# Nanobody mutations at a helix and loop surface of VapC

The target was the ribonuclease VapC from Pseudomonadota. The site spanned several helices and two short loops, with nonpolar side chains lying among charged ones.

Target sequence: MTIFFDTNVLVYAQGPGIKGDKARQALTDGGVISVQVVNEFANVLRRKFRLEWNIVAAAVADVRELFDSIRPVDIETHEAAIALAEAHGFSFYDSLIVASALQAGCETLLTEDLQAGRRIDSLVVVNPFAADR

Starting nanobody: QVQLQESGGGLVQAGGSLRLSCAASGSIEFFILVGWYRQAPGKQREFVAISIGGVIEYAGSVKGRFTISRDNAKNTVYLQMNSLEPEDTAVYYCNVGRTLGWYWGQGTQVTVSA

Folding the sequences together gives this model.
């Protein structure tokens, strides 16, 4: 099973509490992300957590070690994202994440932001932070 | 591999103070996250204090009484605990993280008598 991770999972993994625990557990076996996810993560580390650039670079290197694949974002991904935004009403940046996950052949997208259980072609959106029933 | 050594626990009367220390050693060049958790008998481990870069957060039950700090030169994290209450009795665990790796100490007992 190939899992694509949205940025918010990486960000929650840096913090305490139940969401932090769930994010860290979800990341245990790695998976797939895109350069967009890495860029957004670096931005959060810099702006929200005020880490110096040398530390941000080291943290991004750690992310690269965990993930089997970090996908580029190219014009084909951009075009697919436009089509997904039109078809599904996602925000454009969410559509880029979905497009990247589909192009990578992932079966699952882990994120807080999209509706859990939603299926886009072969991809299922899962919210790892949803409360257990 | 990171190893954490907590110290400074013990028995104290209500209203008293303790300072916990957590010295980190091993093959790690930096920590993004440093924190303290505690586990009282019969309860789940709970968040006490965390520092992520320059952002500090405390559990509501300890805010204003506990202070987390770190000394980067000594690679040591501290928890200053003031105005201790019997409800603070627990094993306190040091926690550090490097991006996606989280490491825990063995714990130190803090006991607050009435």
């Amino acid at each position: 099973m190939t899992i694509f991770f949205d940025t918010n999972v990486l960000v929650y993994a840096q913090g305490p509490g139940i969401k932090g625990d769930k994010a860290r557990q979800a990341l245990t076996d790695g998976g797939v992300i895109s350069v967009q996810v890495v860029n957004e993560f670096a931005n959060v580390l810099r702006r929200k957590f005020r880490l110096e650039w040398n530390i941000v670079a080291a943290a991004v290197a750690d992310v690269r070690e965990l993930f089997d694949s970090i996908r580029p974002v190219d014009i084909e991904t951009h075009e697919a994202a436009i089509a997904l935004a039109e078809a599904h009403g996602f925000s454009f940046y969410d559509s880029l994440i979905v497009a990247s996950a589909l192009q990578a052949g992932c079966e699952t997208l882990l994120t807080e932001d999209l509706q859990a259980g939603r299926r886009i072609d072969s991809l299922v959106v899962v919210n790892p932070f949803a409360a257990d029933r | 591999q990171v190893q954490l050594q907590e110290s400074g626990g013990g028995l104290v009367q209500a209203g008293g103070s303790l300072r916990l220390s957590c010295a980190a050693s091993g093959s790690i060049e930096f920590f993004i996250l440093v924190g303290w958790y505690r586990q009282a008998p019969g309860k789940q481990r709970e968040f006490v204090a965390i520092s992520i870069g320059g952002v500090i957060e405390y559990a509501g039950s300890v805010k204003g009484r506990f202070t987390i700090s770190r000394d980067n030169a000594k690679n040591t994290v501290y928890l200053q605990m003031n105005s201790l209450e019997p409800e603070d009795t627990a094993v306190y665990y040091c926690n550090v993280g490097r991006t996606l790796g989280w490491y825990w100490g063995q714990g130190t007992q803090v006991t607050v008598s009435a």

All structures and effects here came from computational prediction, and none was confirmed by experiment. Numbering is sequential along each chain, with no antibody scheme applied.

In the starting model, the binder's CDR1 lay against target Gly15, Leu51, Ile55 and Ala58, and CDR2 against Pro16 and Phe49. CDR3 reached target Gln14, Arg24, Asp62 and Leu66, among others. Each design mutated the running best, initially this nanobody, and was compared with it.

## The CDR footholds at target Phe49, Ile55 and Asp62

The first design combined I52L and G53L in CDR2 and was computed to be strongly unfavorable. Binder Ile52 had rested on target Phe49, while Gly53 only grazed Phe49 and Leu51. The mutant could not be placed reliably on the target. A leucine replacing glycine may have crowded the turn, though neither mutation was tested alone.

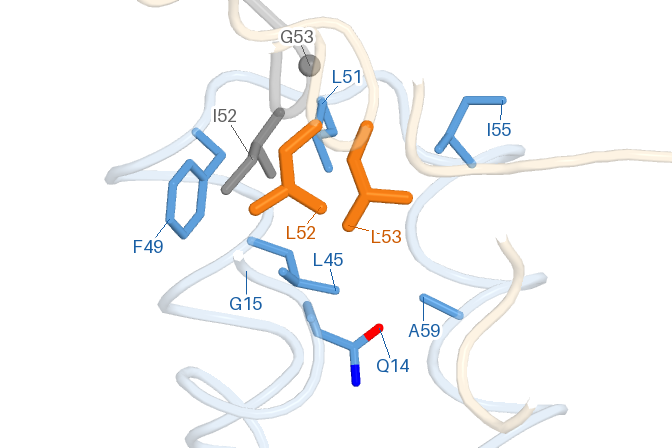
I52L and G53L near target Phe49 and Leu51, with old side chains gray, new ones orange and target residues blue. In every panel, a dashed line is a polar contact in that particular model; only those that persist from model to model count as bonds in the text.

F30I in CDR1, with T99S and L100Y in CDR3, made the nanobody much less likely to bind, by the model. Binder Phe30 had covered target Ile55 and Ala58, Leu100 had met Leu66, and Thr99 had hydrogen-bonded to Gln14 and Asp62. Serine retains a hydroxyl but lacks threonine's methyl for packing. With no dependable complex to inspect, the cause stayed open.

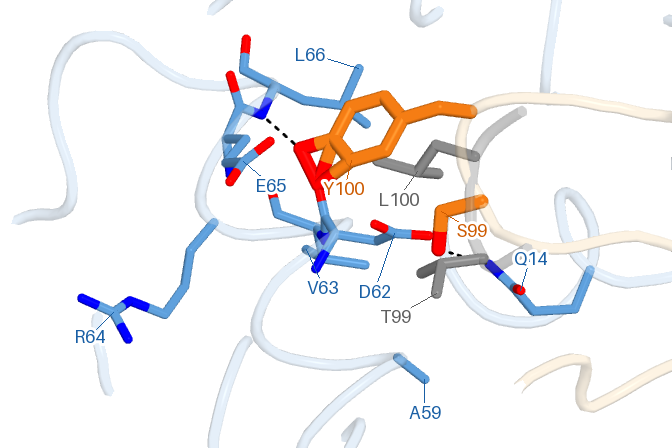
T99S and L100Y beside target Gln14, Asp62 and Leu66.

F30D with I52V was predicted to destabilize the complex severely. The binding arrangement again became uncertain. Aspartate plausibly suited the nonpolar target Ile55 and Ala58 poorly, and valine offered less surface to Phe49.

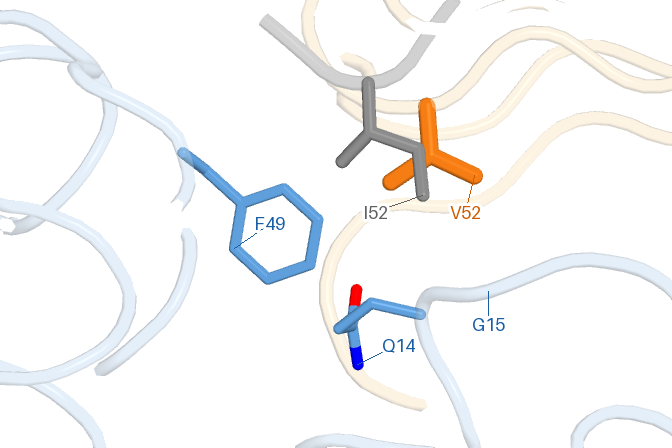
I52V near target Gln14, Gly15 and Phe49.

I32V, I50K and I52T together were also computed to be highly unfavorable. These binder isoleucines had touched target Leu51, Pro16 and Phe49, respectively. Making them smaller, charged or polar probably eroded hydrophobic packing, but no trustworthy structure emerged to show it. The starting nanobody remained the running best.

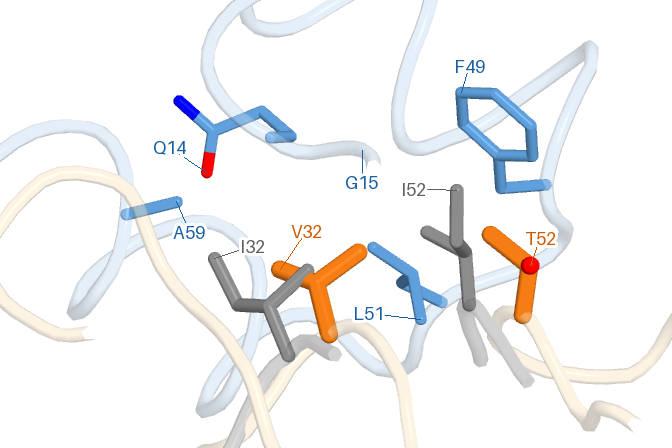
I32V and I52T near target Phe49 and Leu51.

## The target's Arg50 loop and Asp62 helix

G54Y in CDR2 and G101R in CDR3 were predicted to stabilize the complex greatly, and this design became the running best. Binder Tyr54 kept the glycine's backbone hydrogen bond to target Phe49 and added packing against Arg50. Where binder Gly101 had made no lasting contact, arginine formed salt bridges with target Asp62 and Glu65. Both filling space beside the loop and matching the helix's negative charge could have helped, and their shares were not separable.

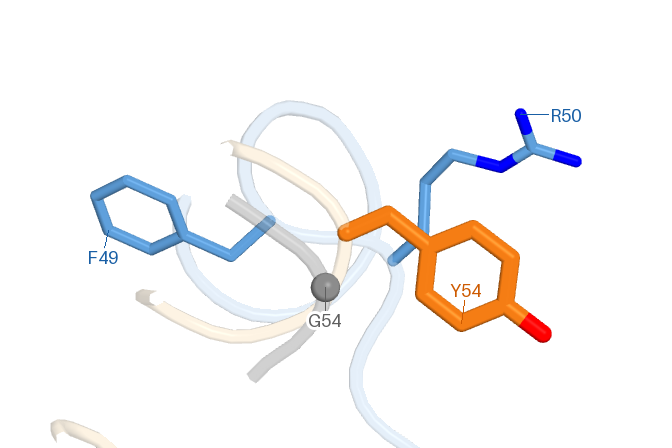
G54Y beside target Phe49 and Arg50.

With E29Y in CDR1 and W102Q in CDR3, the nanobody was more likely to bind, by the model, and both were carried forward. Binder Glu29 had only brushed target Asn54 and Ile55, whereas tyrosine lay against both and hydrogen-bonded to Asn54. A ring with a polar tip seemed suited to that mixed surface. Binder Gln102 kept the tryptophan's contact with target Arg24 but gave up Gly15.

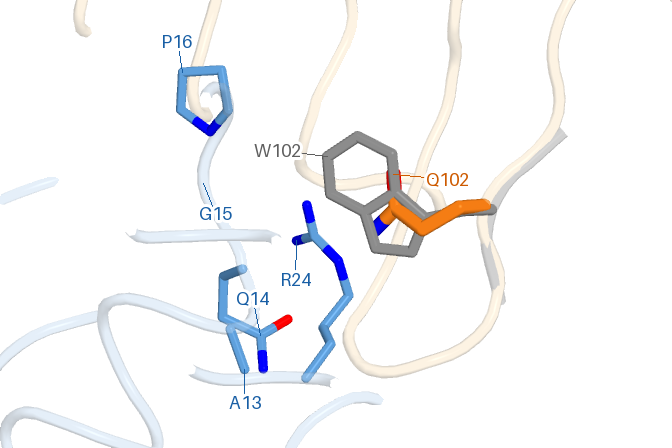
W102Q near target Gly15 and Arg24.

## The polar contacts of CDR3

F31L with T99G was computed to be very unfavorable. Binder position 31 in CDR1 stayed clear of the target with either side chain. Gly99 lost threonine's hydrogen bonds to target Gln14 and Asp62, and binder Tyr29 came away from Asn54 and Ile55. Those losses offered a likely explanation, although an indirect effect of Leu31 on loop shape remained possible.

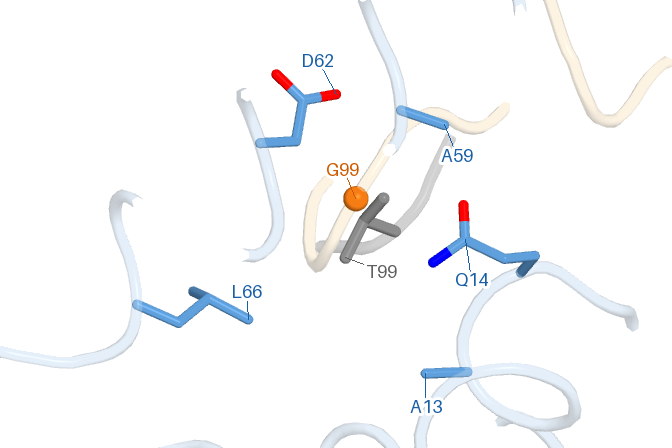
T99G near target Gln14 and Asp62.

The design carrying Y54F, R98M and R101L was predicted to destabilize the complex. Binder Phe54 reproduced the tyrosine's contacts with target Phe49 and Arg50, suggesting that the hydroxyl mattered little. In CDR3, Met98 and Leu101 lost steady contact altogether, erasing the salt bridges to target Asp62 and Glu65. Neutral side chains appeared ill matched to this acidic patch, and binder Tyr29 also disengaged.

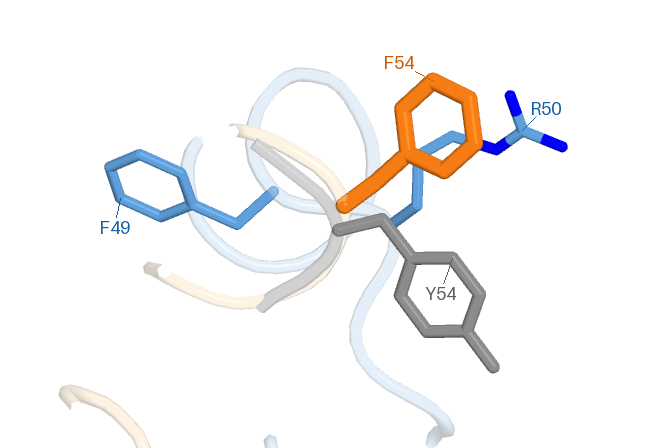
Y54F beside target Phe49 and Arg50.

Y29E, I52L and T99G left the nanobody less likely to bind, by the model. Returning binder position 29 to glutamate removed its hold on target Asn54 and Ile55, while Gly99 again lacked the bonds to Gln14 and Asp62. Binder Leu52 stayed on target Phe49 but exchanged Pro16 for Gln14. The lost hydrogen bonds may have contributed more than that exchange.

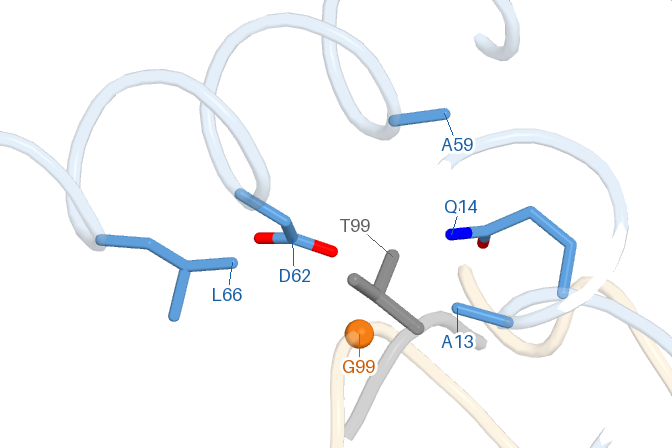
T99G with target Ala13, Gln14 and Asp62.

## Around the target's Gly15–Pro16 loop

The CDR1 pair Y29R and L33I was computed to be sharply unfavorable. Binder Ile33 touched target Gly15 and Pro16 just as leucine had. Arg29, however, only skimmed Asn54 and Ile55 and lacked the tyrosine's hydrogen bond, and binder Phe30 slipped off Asn54. A flexible, charged chain seemed a poor substitute for the ring. The running best was unchanged.

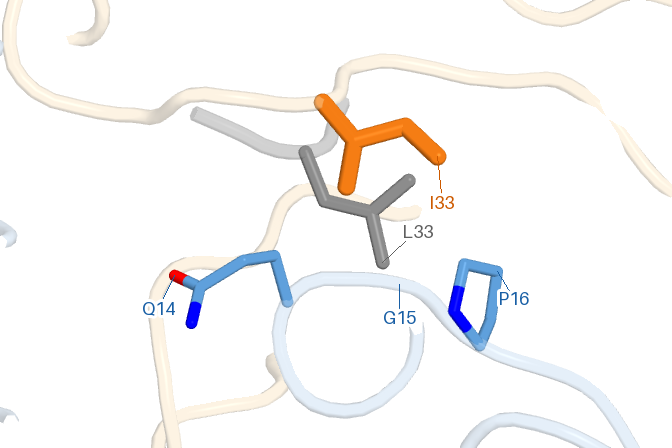
L33I beside target Gly15 and Pro16.

I50Y, I52M and Y54I, all in CDR2, were predicted to stabilize the complex and gave a new running best. Binder Tyr50 remained on target Pro16, where an aromatic face can pack well against the proline ring. Met52 kept Phe49 and traded Pro16 for Gln14 and Gly15, perhaps because its flexible chain could span the two loops. Ile54 preserved the backbone bond to Phe49 and the contact with Arg50, and added packing on Phe49. The gain belonged to the set as a whole.

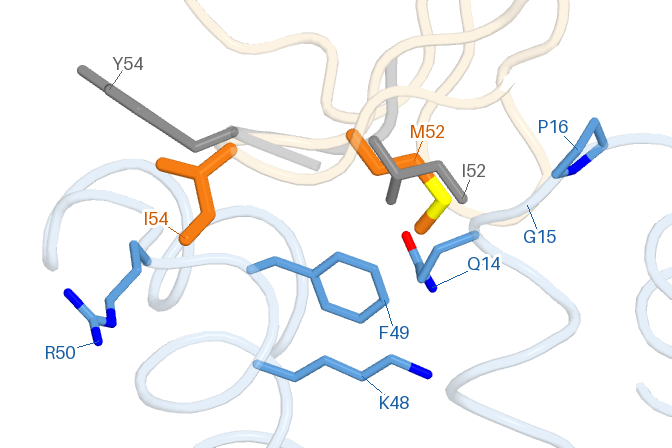
I52M and Y54I among target Gln14, Gly15, Phe49 and Arg50.

Y50I, M52L and T99G were computed to be unfavorable. Binder Ile50 still met target Pro16, but Leu52 lost Gln14. Gly99 retained a backbone hydrogen bond to Gln14 while losing Asp62. Binder framework residue Tyr37 also lost its hydrogen bond to the backbone of target Gly17, which suggested a looser fit along this loop.

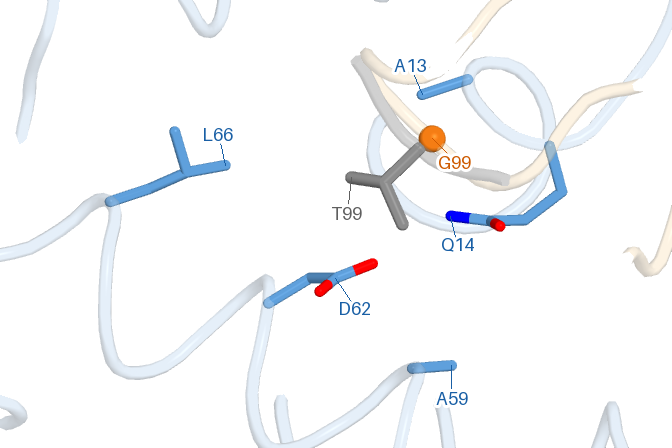
T99G near target Gln14, Ala59 and Asp62.

With L33K and L100F, the nanobody was less likely to bind, by the model. Binder Lys33 left target Gly15 and Pro16 to hydrogen-bond with Gln14 and the Ala13 backbone, bringing its positive charge close to Arg24. Binder Phe100 kept target Leu66 and picked up Asp62 and Val63, but left Arg24. Charge repulsion and lost CDR1 packing on Asn54 may have outweighed the new bonds.

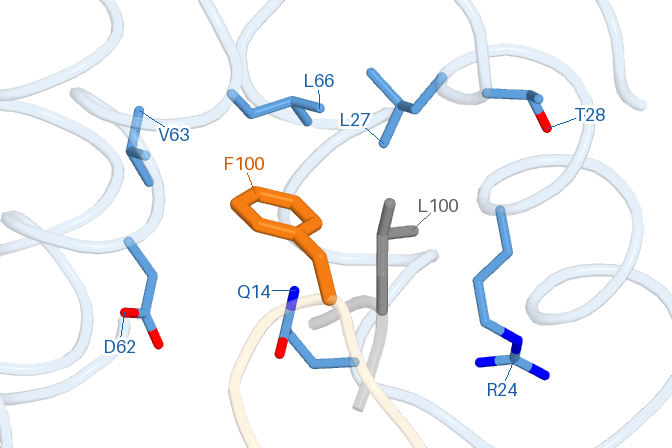
L100F among target Arg24, Asp62, Val63 and Leu66.

## Packing at target Asn54, Ile55 and the neighboring loops

Y29D, F30A and M52Y were predicted to destabilize the complex substantially. With both rings removed, binder Asp29 and Ala30 lost target Asn54 and hardly reached Ile55. Binder Tyr52 held Phe49 but not Gln14 or Gly15, possibly being too rigid to follow methionine's path.

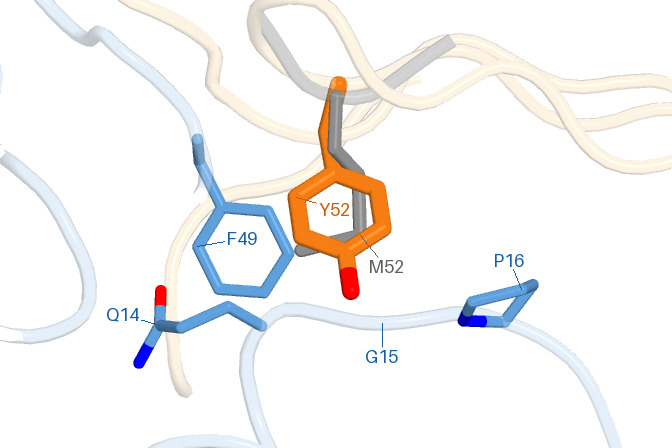
M52Y near target Gln14, Gly15 and Phe49.

The milder substitutions F30M and L33I were computed to be unfavorable. Binder Met30 retained target Asn54 but lost Ile55, and Ile33 retained Pro16 but lost Gly15. Both remained hydrophobic, so side-chain shape apparently mattered as well.

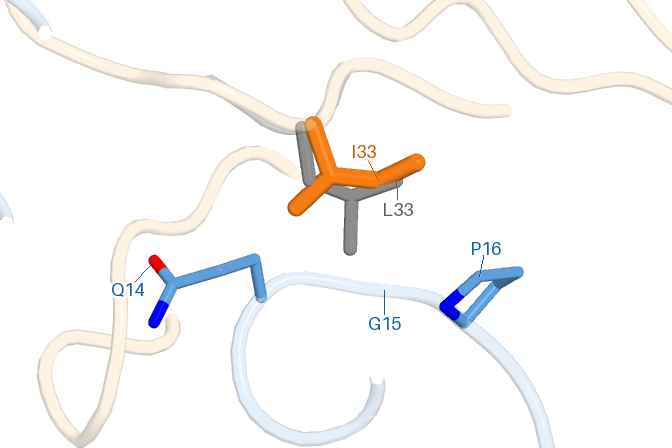
L33I near target Gln14, Gly15 and Pro16.

F30L, R98M and L100F made the nanobody far less likely to bind, by the model. Binder Leu30 scarcely met target Asn54 and Ile55, and Tyr29 detached from both. Met98 gave up the arginine's salt bridge to Asp62 and its packing on Ala58 and Ala59. Binder Phe100 spread over target Ala13, Leu27, Asp62, Val63 and Leu66, but this broader coverage evidently did not compensate.

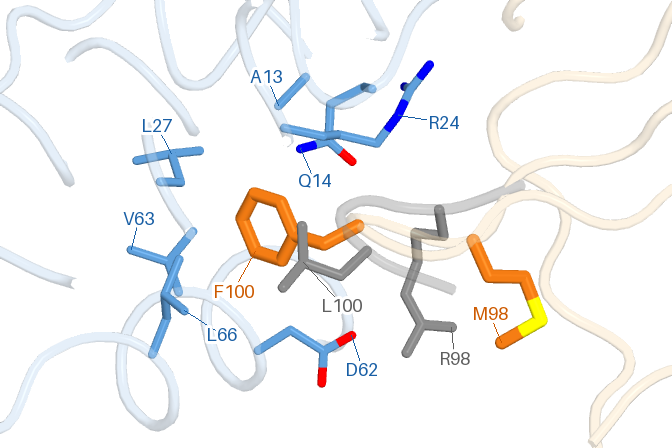
L100F and R98M near target Leu27, Asp62, Val63 and Leu66.

Y50I with M52L was predicted to destabilize the complex greatly. Binder Ile50 stayed on target Pro16, Leu52 reached only Phe49, and Tyr29 lost Asn54 and Ile55. The same pair had fared less badly when accompanied by T99G, which the contacts did not fully explain. Glycine at 99 therefore could not be called harmful in every background.

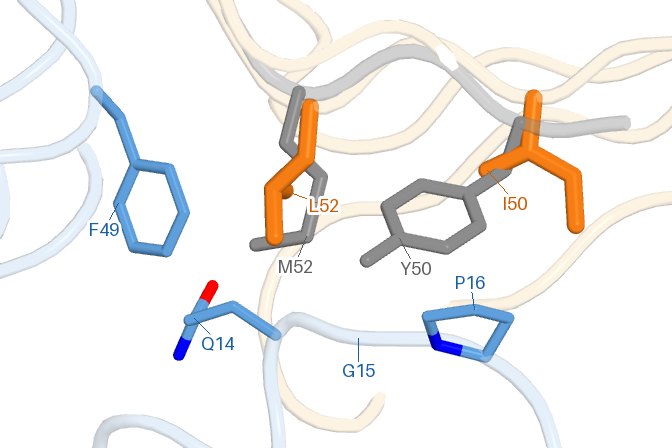
M52L and Y50I near target Gly15, Pro16 and Phe49.

## The resulting interface

The best design overall carried E29Y, I50Y, I52M, G54I, G101R and W102Q. By the model it was far more likely to bind than the starting nanobody, and its interface was predicted with confidence.

Final nanobody: QVQLQESGGGLVQAGGSLRLSCAASGSIYFFILVGWYRQAPGKQREFVAYSMGIVIEYAGSVKGRFTISRDNAKNTVYLQMNSLEPEDTAVYYCNVGRTLRQYWGQGTQVTVSA

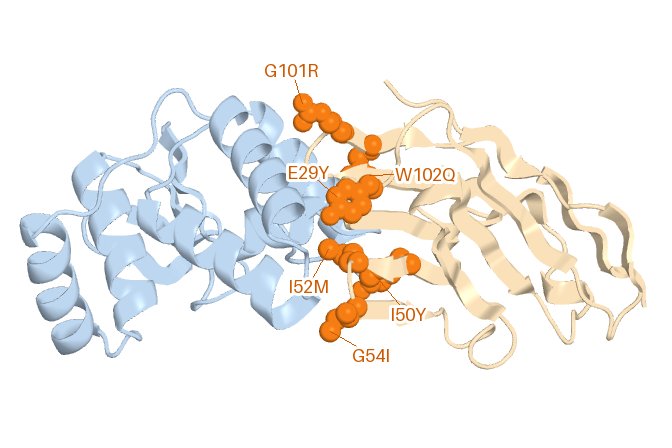
The whole final complex, with the target pale blue, the binder pale orange and side chains that differ from the start as orange spheres.

The predictions favored positive charge facing target Asp62 and Glu65, supplied by binder Arg98 and Arg101, with Thr99 hydrogen-bonding between Gln14 and Asp62. At target Asn54 and Ile55 they favored aromatic rings, binder Tyr29 and Phe30.

Across the target loops, they favored largely nonpolar packing: binder Leu33 on Gly15 and Pro16, Tyr50 on Pro16, Ile32 on Leu51, and Met52 spanning Gln14, Gly15 and Phe49. Position 54 kept its backbone bond to Phe49 in every modelled variant, and accommodated either a ring or isoleucine against Arg50. Binder Leu100 and Gln102 covered target Arg24, with the leucine also reaching Leu66.

Because every design changed several positions, the cautions rest on combinations. The predictions argued against removing the CDR3 arginines, replacing the rings at 29 and 30 with smaller or charged residues, placing lysine near target Arg24, and shortening or stiffening the side chain at 52.